The target was a HutD-family protein from Kutzneria, or possibly one domain of it. The site combined strand and loop residues, offering a nanobody both charged side chains and small hydrophobic surfaces.

Target sequence: MRAGEHRSVPWRNGGGRTREIAVRGAGTDFDWRLSLAEVERDGPFSVFEGHERIITVVRGAGMELTVDGQRHVVRPHEPFRFAGGSRTGCRLLAGPVVNLNVMSRDGAAVSVGVPAELGGGTVAVVVLDGEVSVGGERLGPFDVALLSEEPGTRVVAVSPNPVVAVVRLPSPPAA

Starting nanobody: DVQLVESGGGLVQPGGSLRLSCAASESNFRRRTMAWYRQGPGEQRELVAVIEKNGYPSYADSVKGRFTISRDNAKNMVYLLMSNLRPEDTAVYYCNRLFHDPWGQGTQVTVSS

Predicted starting complex, target first:
Amino acid sequence: MRAGEHRSVPWRNGGGRTREIAVRGAGTDFDWRLSLAEVERDGPFSVFEGHERIITVVRGAGMELTVDGQRHVVRPHEPFRFAGGSRTGCRLLAGPVVNLNVMSRDGAAVSVGVPAELGGGTVAVVVLDGEVSVGGERLGPFDVALLSEEPGTRVVAVSPNPVVAVVRLPSPPAA
Amino acid sequence: DVQLVESGGGLVQPGGSLRLSCAASESNFRRRTMAWYRQGPGEQRELVAVIEKNGYPSYADSVKGRFTISRDNAKNMVYLLMSNLRPEDTAVYYCNRLFHDPWGQGTQVTVSS
């Protein structure tokens, strides 16, 4: 993704399983990856050695993750960070969920809240509820705006009280 | 503070139906994901059904296809329509915000022949 570019990725065409929304890098040696995935049954998650993973439940009642033997309740709209190399299993609390997955080698951040002016390092905005406008384009639930890392792009509420997830990459370490 | 009043429980034969109601006291109800839980004799409280603020429902496997959760945001009400009831559904039923305290009194559902 080049600076000054952004594009929208609608959810509805996916209809189902897992959709890779964005990736930087190649193959299994990617720098970061963004996806939306339906989890319809209990079971193990894939291992991503060398990456940190942040899961956010964006639809459904939530899940319990067992990460290297430790149980964690993952509530809707509360991002949960864990090592991608961990042995991870999922138990659904009450039916299927849709997860926003952020995997990164050098770290990432996900925040959930009301629309606001976006800070530096923002790479994606995911609509969790309601409607917003980004760069003049109207987005609804589970639509994604992929952004350059320039600050100053604004997410504008279109419906009352929308909720978004903002995905940021921290500044790279100085060389 | 949220006050929650459950009602509509009772004694019913297997295969019967009941409709539970939950009155919530607060105007911020429209912003909340709401849930029904149940607690059977000697058991822990378990999640039964969830409804998101936009009306999207989710169900535990044990009740899917038999129970329907709904909400009326204008009246600050949540409902649970229970159909094809079984003795295993016997419990005190509670509504609440998903993952929150405190609890109301609940409403007893007893399924017995």

Numbering runs sequentially along each chain rather than following an antibody scheme. All structures and binding effects here were computed, not measured.

In the starting model, the binder's CDR2 lay against target Arg59, Gly60, Ala61 and Asp129, and its Tyr59 made a backbone-to-backbone hydrogen bond with target Gly95. CDR3 covered Ala61, Val73, Arg75, Pro76 and Leu93, while framework Leu47 met target Leu93 and Ala94. Each candidate was built on the best design so far, the incumbent, and compared with it.

## Candidate 1: R30S, K53R and F99H

Together, R30S, K53R and F99H ranked far better than the start. Binder position 30, in CDR1, had no stable contact either way. In CDR2, Arg53 kept the lysine's salt bridge to target Asp129 and added a hydrogen bond to the backbone of Asn161. In CDR3, His99 gave up the phenylalanine's contacts with target Val73, Pro76 and Leu93, stayed against Arg75 and hydrogen-bonded to the Ala61 backbone. The new bonds may have helped, but no substitution could be credited alone. This candidate became the incumbent.

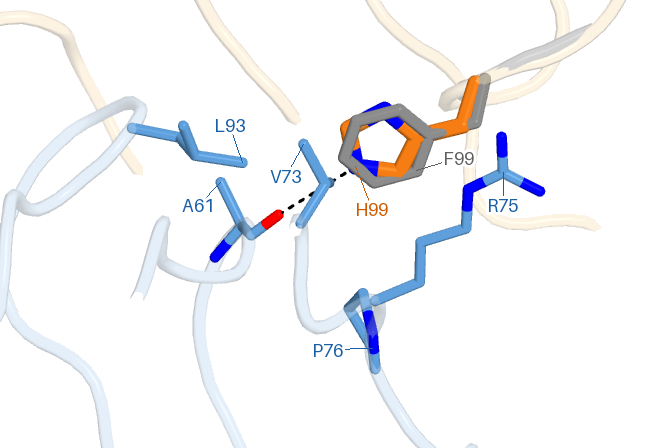
F99H near target Ala61, Arg75 and Pro76, with the old side chain gray, the new one orange and target residues blue. These views use one predicted model apiece and draw its polar contacts as dashes; a bond that most other predictions lack is treated as absent in the text.

## Candidate 2: N54R, Y56E and H99F

The calculation strongly disfavored N54R, Y56E and H99F in combination, and gave no reliable binding arrangement. In the incumbent's CDR2, Asn54 had skimmed target Arg59 and Asp129, and Tyr56 had rested against Arg59. Phenylalanine also lacked the polar ring atoms of His99. Any of these changes could have been responsible.

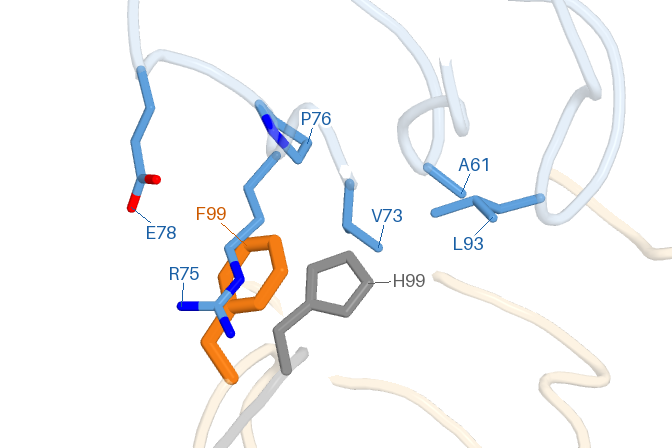
H99F laid onto the earlier pose, near target Ala61, Arg75 and Pro76.

## Candidate 3: N54K

N54K alone was predicted to bind far worse, and its placement was uncertain. Binder Asn54 had made only glancing contact, so lost packing explained little. A long, positive side chain may have been unwelcome beside target Arg59, even with Asp129 nearby.

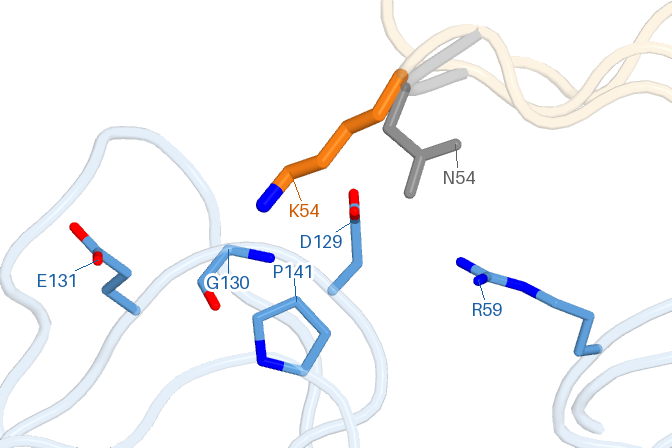
N54K laid onto the earlier pose, near target Arg59 and Asp129.

## Candidate 4: L98I

L98I, in CDR3, ranked far worse. Binder Leu98 had sat against target Ala61 and Pro76. Isoleucine is similarly hydrophobic but branches closer to the backbone; without a dependable model of the complex, the cause remained unclear.

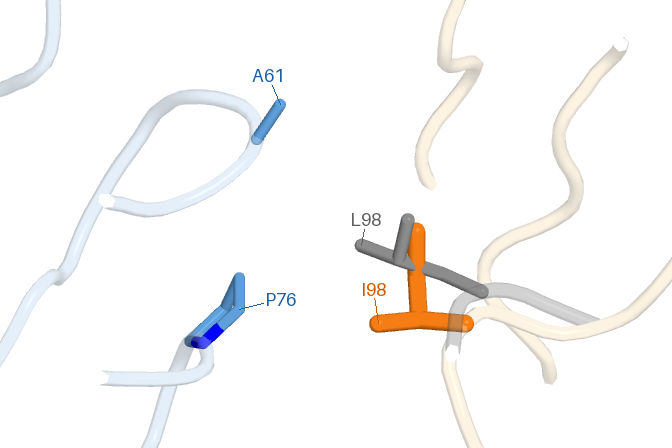
L98I laid onto the earlier pose, beside target Ala61 and Pro76.

## Candidate 5: L98V

The smaller side chain of L98V was also strongly disfavored, again with no trustworthy placement. In this incumbent, valine may have been unable to replace the leucine's contacts with target Ala61 and Pro76.

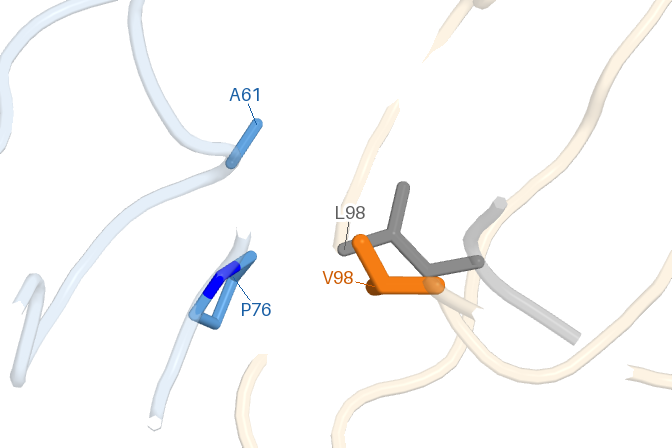
L98V beside target Ala61 and Pro76.

## Candidate 6: H99Y

H99Y ranked better and became the incumbent. Binder Tyr99 kept the hydrogen bond to the target's Ala61 backbone and the contact with Arg75, while also reaching Pro76 and Leu93. Tyrosine seemed to combine the broad hydrophobic coverage of phenylalanine with the hydrogen bonding of histidine.

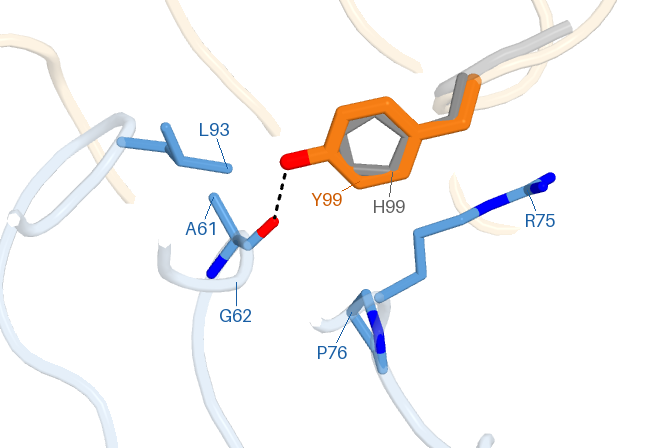
H99Y among target Ala61, Arg75, Pro76 and Leu93.

## Candidate 7: V50A

The calculation favored V50A, in CDR2, and it was carried forward. Binder Val50 had pressed against target Ala61, which the alanine only grazed, but Tyr99 now settled against Ala61. Trimming one side chain may have let another fit more closely.

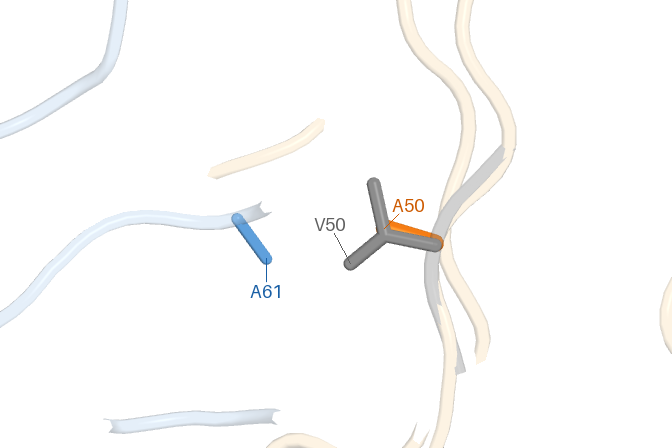
V50A beside target Ala61.

## Candidate 8: E52D

E52D was predicted to bind worse. In the incumbent's CDR2, Glu52 formed a salt bridge with target Arg59 and a hydrogen bond to the Gly60 backbone. Aspartate, with the same charge but one carbon less, lost both, apparently for lack of reach. A new hydrogen bond from binder Asn54 to target Asp129 did not make up the difference.

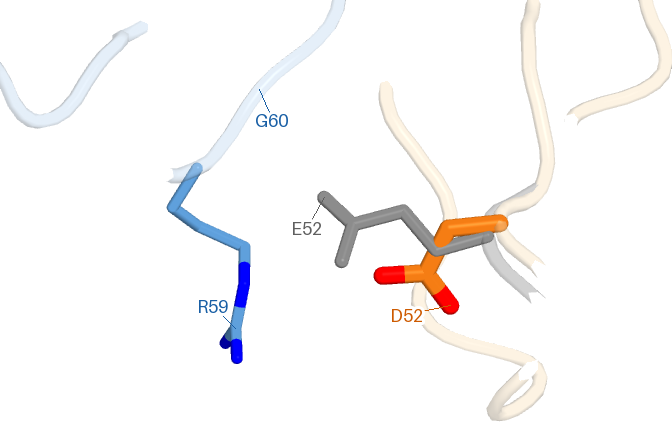
E52D near target Arg59 and Gly60.

## Candidate 9: Y99V

With Y99V, the design ranked far worse. Binder Tyr99 by now touched target Ala61, Val73, Arg75, Pro76 and Leu93, besides making its hydrogen bond. Valine managed only a faint contact with Arg75 and was probably too small to cover this patch.

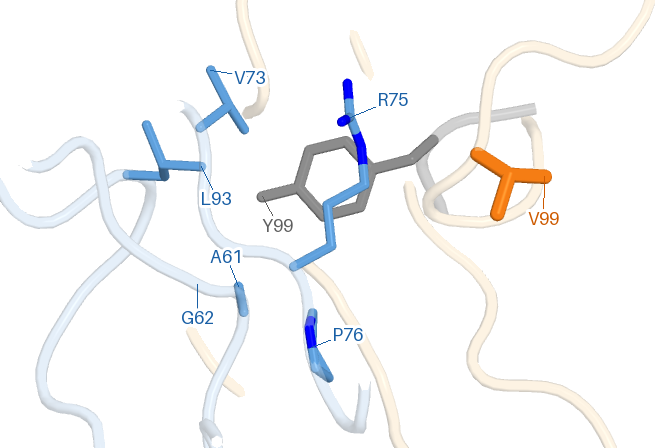
Y99V among target Ala61, Val73, Arg75, Pro76 and Leu93.

## Candidate 10: Y99M

Y99M was disfavored. Methionine reached target Val73 and Arg75 but lost Pro76, Leu93 and both the packing and the hydrogen bond at Ala61. A flexible hydrophobic chain appeared to be only a partial replacement for the ring.

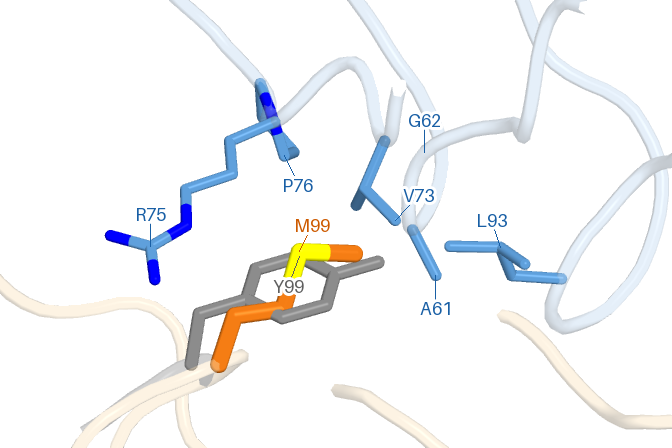
Y99M among target Ala61, Val73, Arg75, Pro76 and Leu93.

## Candidate 11: Y99W

The larger ring of Y99W ranked worse. Tryptophan retained the hydrogen bond to the target's Ala61 backbone and contacts with Val73, Arg75 and Leu93, yet no longer lay against Ala61 or Pro76. That suggested ring shape mattered as well as hydrogen bonding.

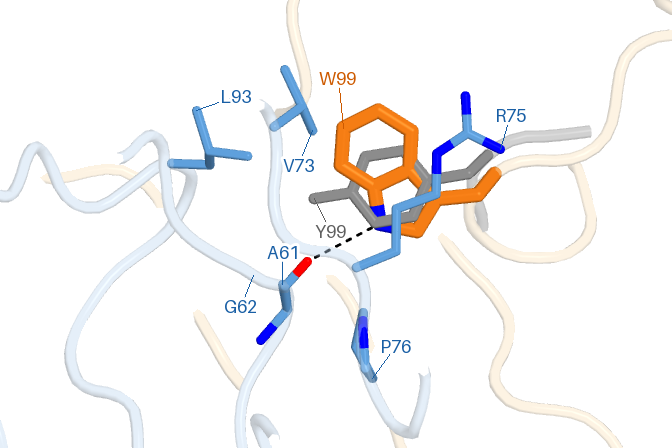
Y99W among target Ala61, Val73, Arg75, Pro76 and Leu93.

## Candidate 12: Y56N

Predicted binding was far worse with Y56N. Binder Tyr56 had lain against target Arg59, which asparagine hardly reached. An aromatic ring offers arginine a broad surface and can attract its positive charge, a role the small amide probably could not fill.

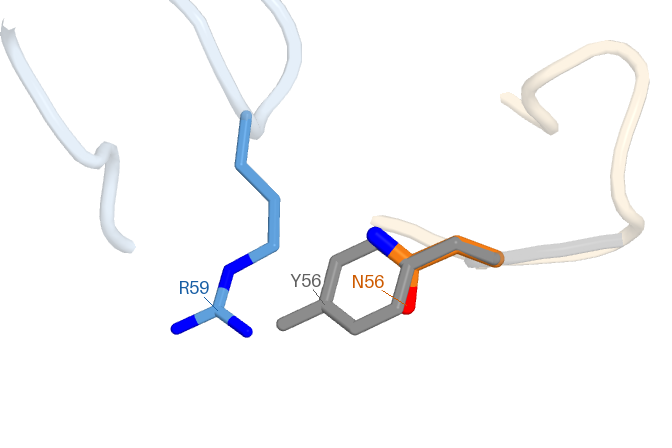
Y56N beside target Arg59.

## Candidate 13: R53Y

The calculation strongly disfavored R53Y. Tyrosine still touched target Asp129 and hydrogen-bonded to it, but the arginine's salt bridge was gone, along with its packing and backbone hydrogen bond at Asn161. This position seemed to need a long, positive side chain.

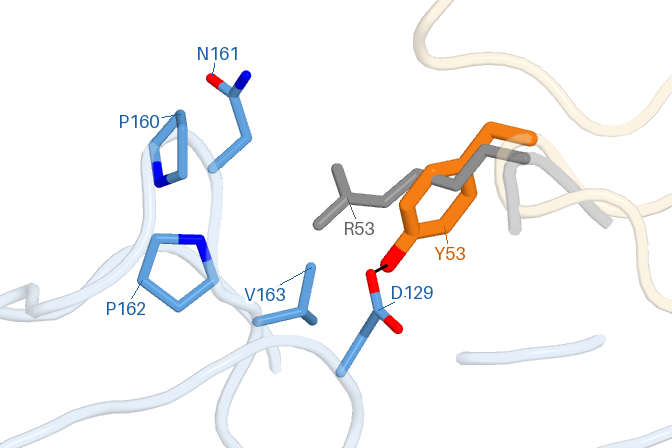
R53Y near target Asp129, Asn161 and Val163.

## Candidate 14: N54R, Y56Q and S58Q

Three CDR2 substitutions, N54R, Y56Q and S58Q, ranked far worse and left the binder's position uncertain. They put a positive charge near target Arg59, removed the ring resting on it, and enlarged binder Ser58, which had lightly brushed target Gly60, Ala61 and Ala94. The first two echoed earlier losses, but their separate effects, and that of S58Q, were unknown.

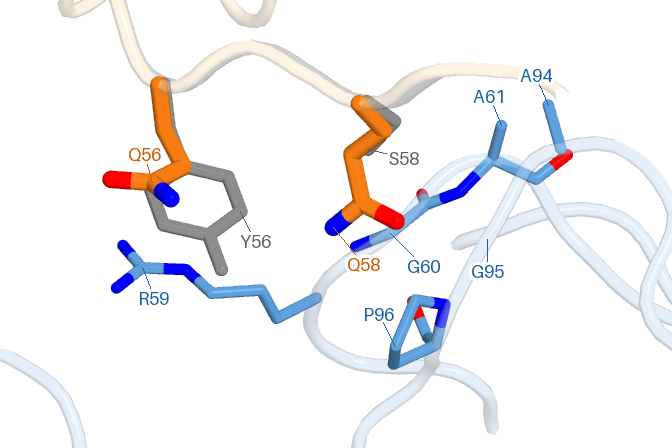
S58Q and Y56Q laid onto the earlier pose, near target Arg59, Gly60, Ala61 and Ala94.

## Candidate 15: L98V

L98V, now made in a binder carrying Ala50 and Tyr99, ranked better and became the incumbent. Val98 left target Ala61, stayed against Pro76, and met Arg75 through both packing and a backbone hydrogen bond.

The interface shifted around it. Binder Thr33 gained contact with target Pro76, Ala50 with Ala61, and Arg53 with Val163. Meanwhile, binder Leu47 lost target Ala94, and Tyr99 lost its packing and hydrogen bond at Ala61. Since the same substitution had been strongly disfavored in candidate 5, V50A, H99Y or both probably made this arrangement possible.

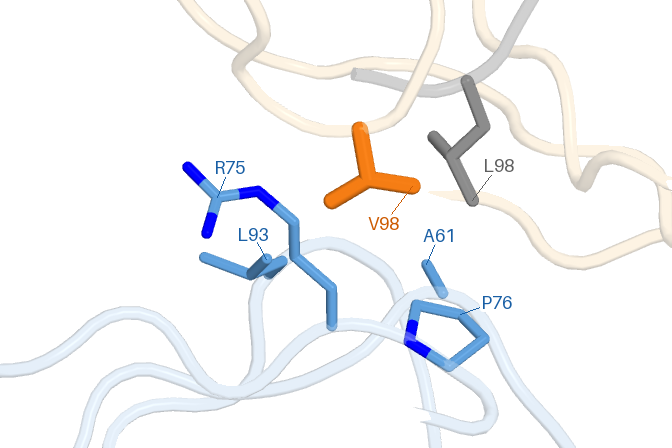
L98V near target Ala61, Arg75, Pro76 and Leu93.

## Candidate 16: R31L

R31L, in CDR1, left the ranking essentially unchanged. Binder Arg31 had hydrogen-bonded to target Asn161, and leucine rested against that residue instead. The exchange appeared roughly even, and the incumbent stayed.

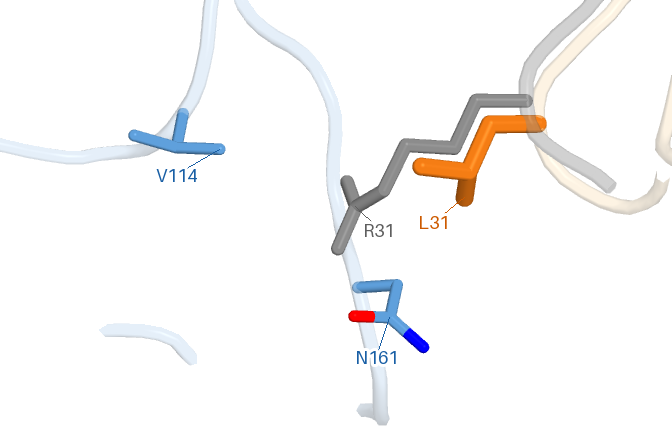
R31L near target Val114 and Asn161.

## What the target wanted

Candidate 15 was the best design, carrying R30S, V50A, K53R, L98V and F99Y. It ranked far better than the start, and its interface was predicted with confidence.

Final nanobody: DVQLVESGGGLVQPGGSLRLSCAASESNFSRRTMAWYRQGPGEQRELVAAIERNGYPSYADSVKGRFTISRDNAKNMVYLLMSNLRPEDTAVYYCNRVYHDPWGQGTQVTVSS

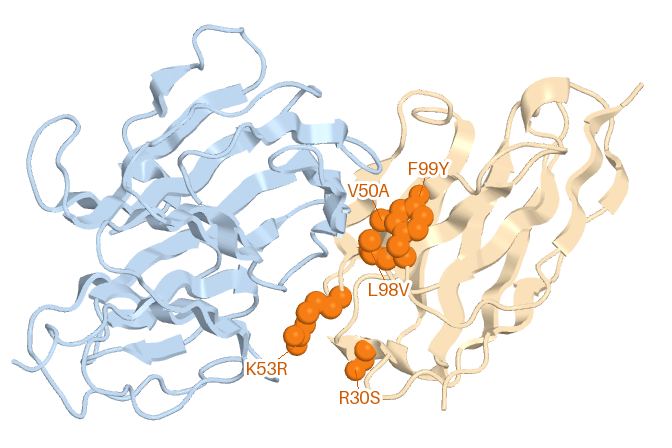
The final complex, with the target pale blue, the binder pale orange and side chains that differ from the start as orange spheres.

In the binder's CDR2, the predictions favored a long acid, Glu52, for target Arg59 and Gly60; an aromatic, Tyr56, against Arg59; and a long cation, Arg53, linking Asp129 to Asn161. A small Ala50 suited target Ala61. Binder Leu47 and the Tyr59 backbone kept their contacts with target Leu93 and Gly95 in the final model, though neither position was varied.

In CDR3, the calculation preferred tyrosine at 99, which ended against target Val73 and Leu93 with a backbone hydrogen bond to Arg75. Valine at 98 suited Arg75 and Pro76, but was favored only once Ala50 and Tyr99 were present. Binder position 31 tolerated either arginine or leucine.

The predictions argued against shortening the acid at 52, removing the charge at 53, adding a long cation at 54, losing the ring at 56, or replacing Tyr99 with valine, methionine or tryptophan. Isoleucine at 98 was disfavored in its only test, though valine showed that the preference there could change with the surrounding residues.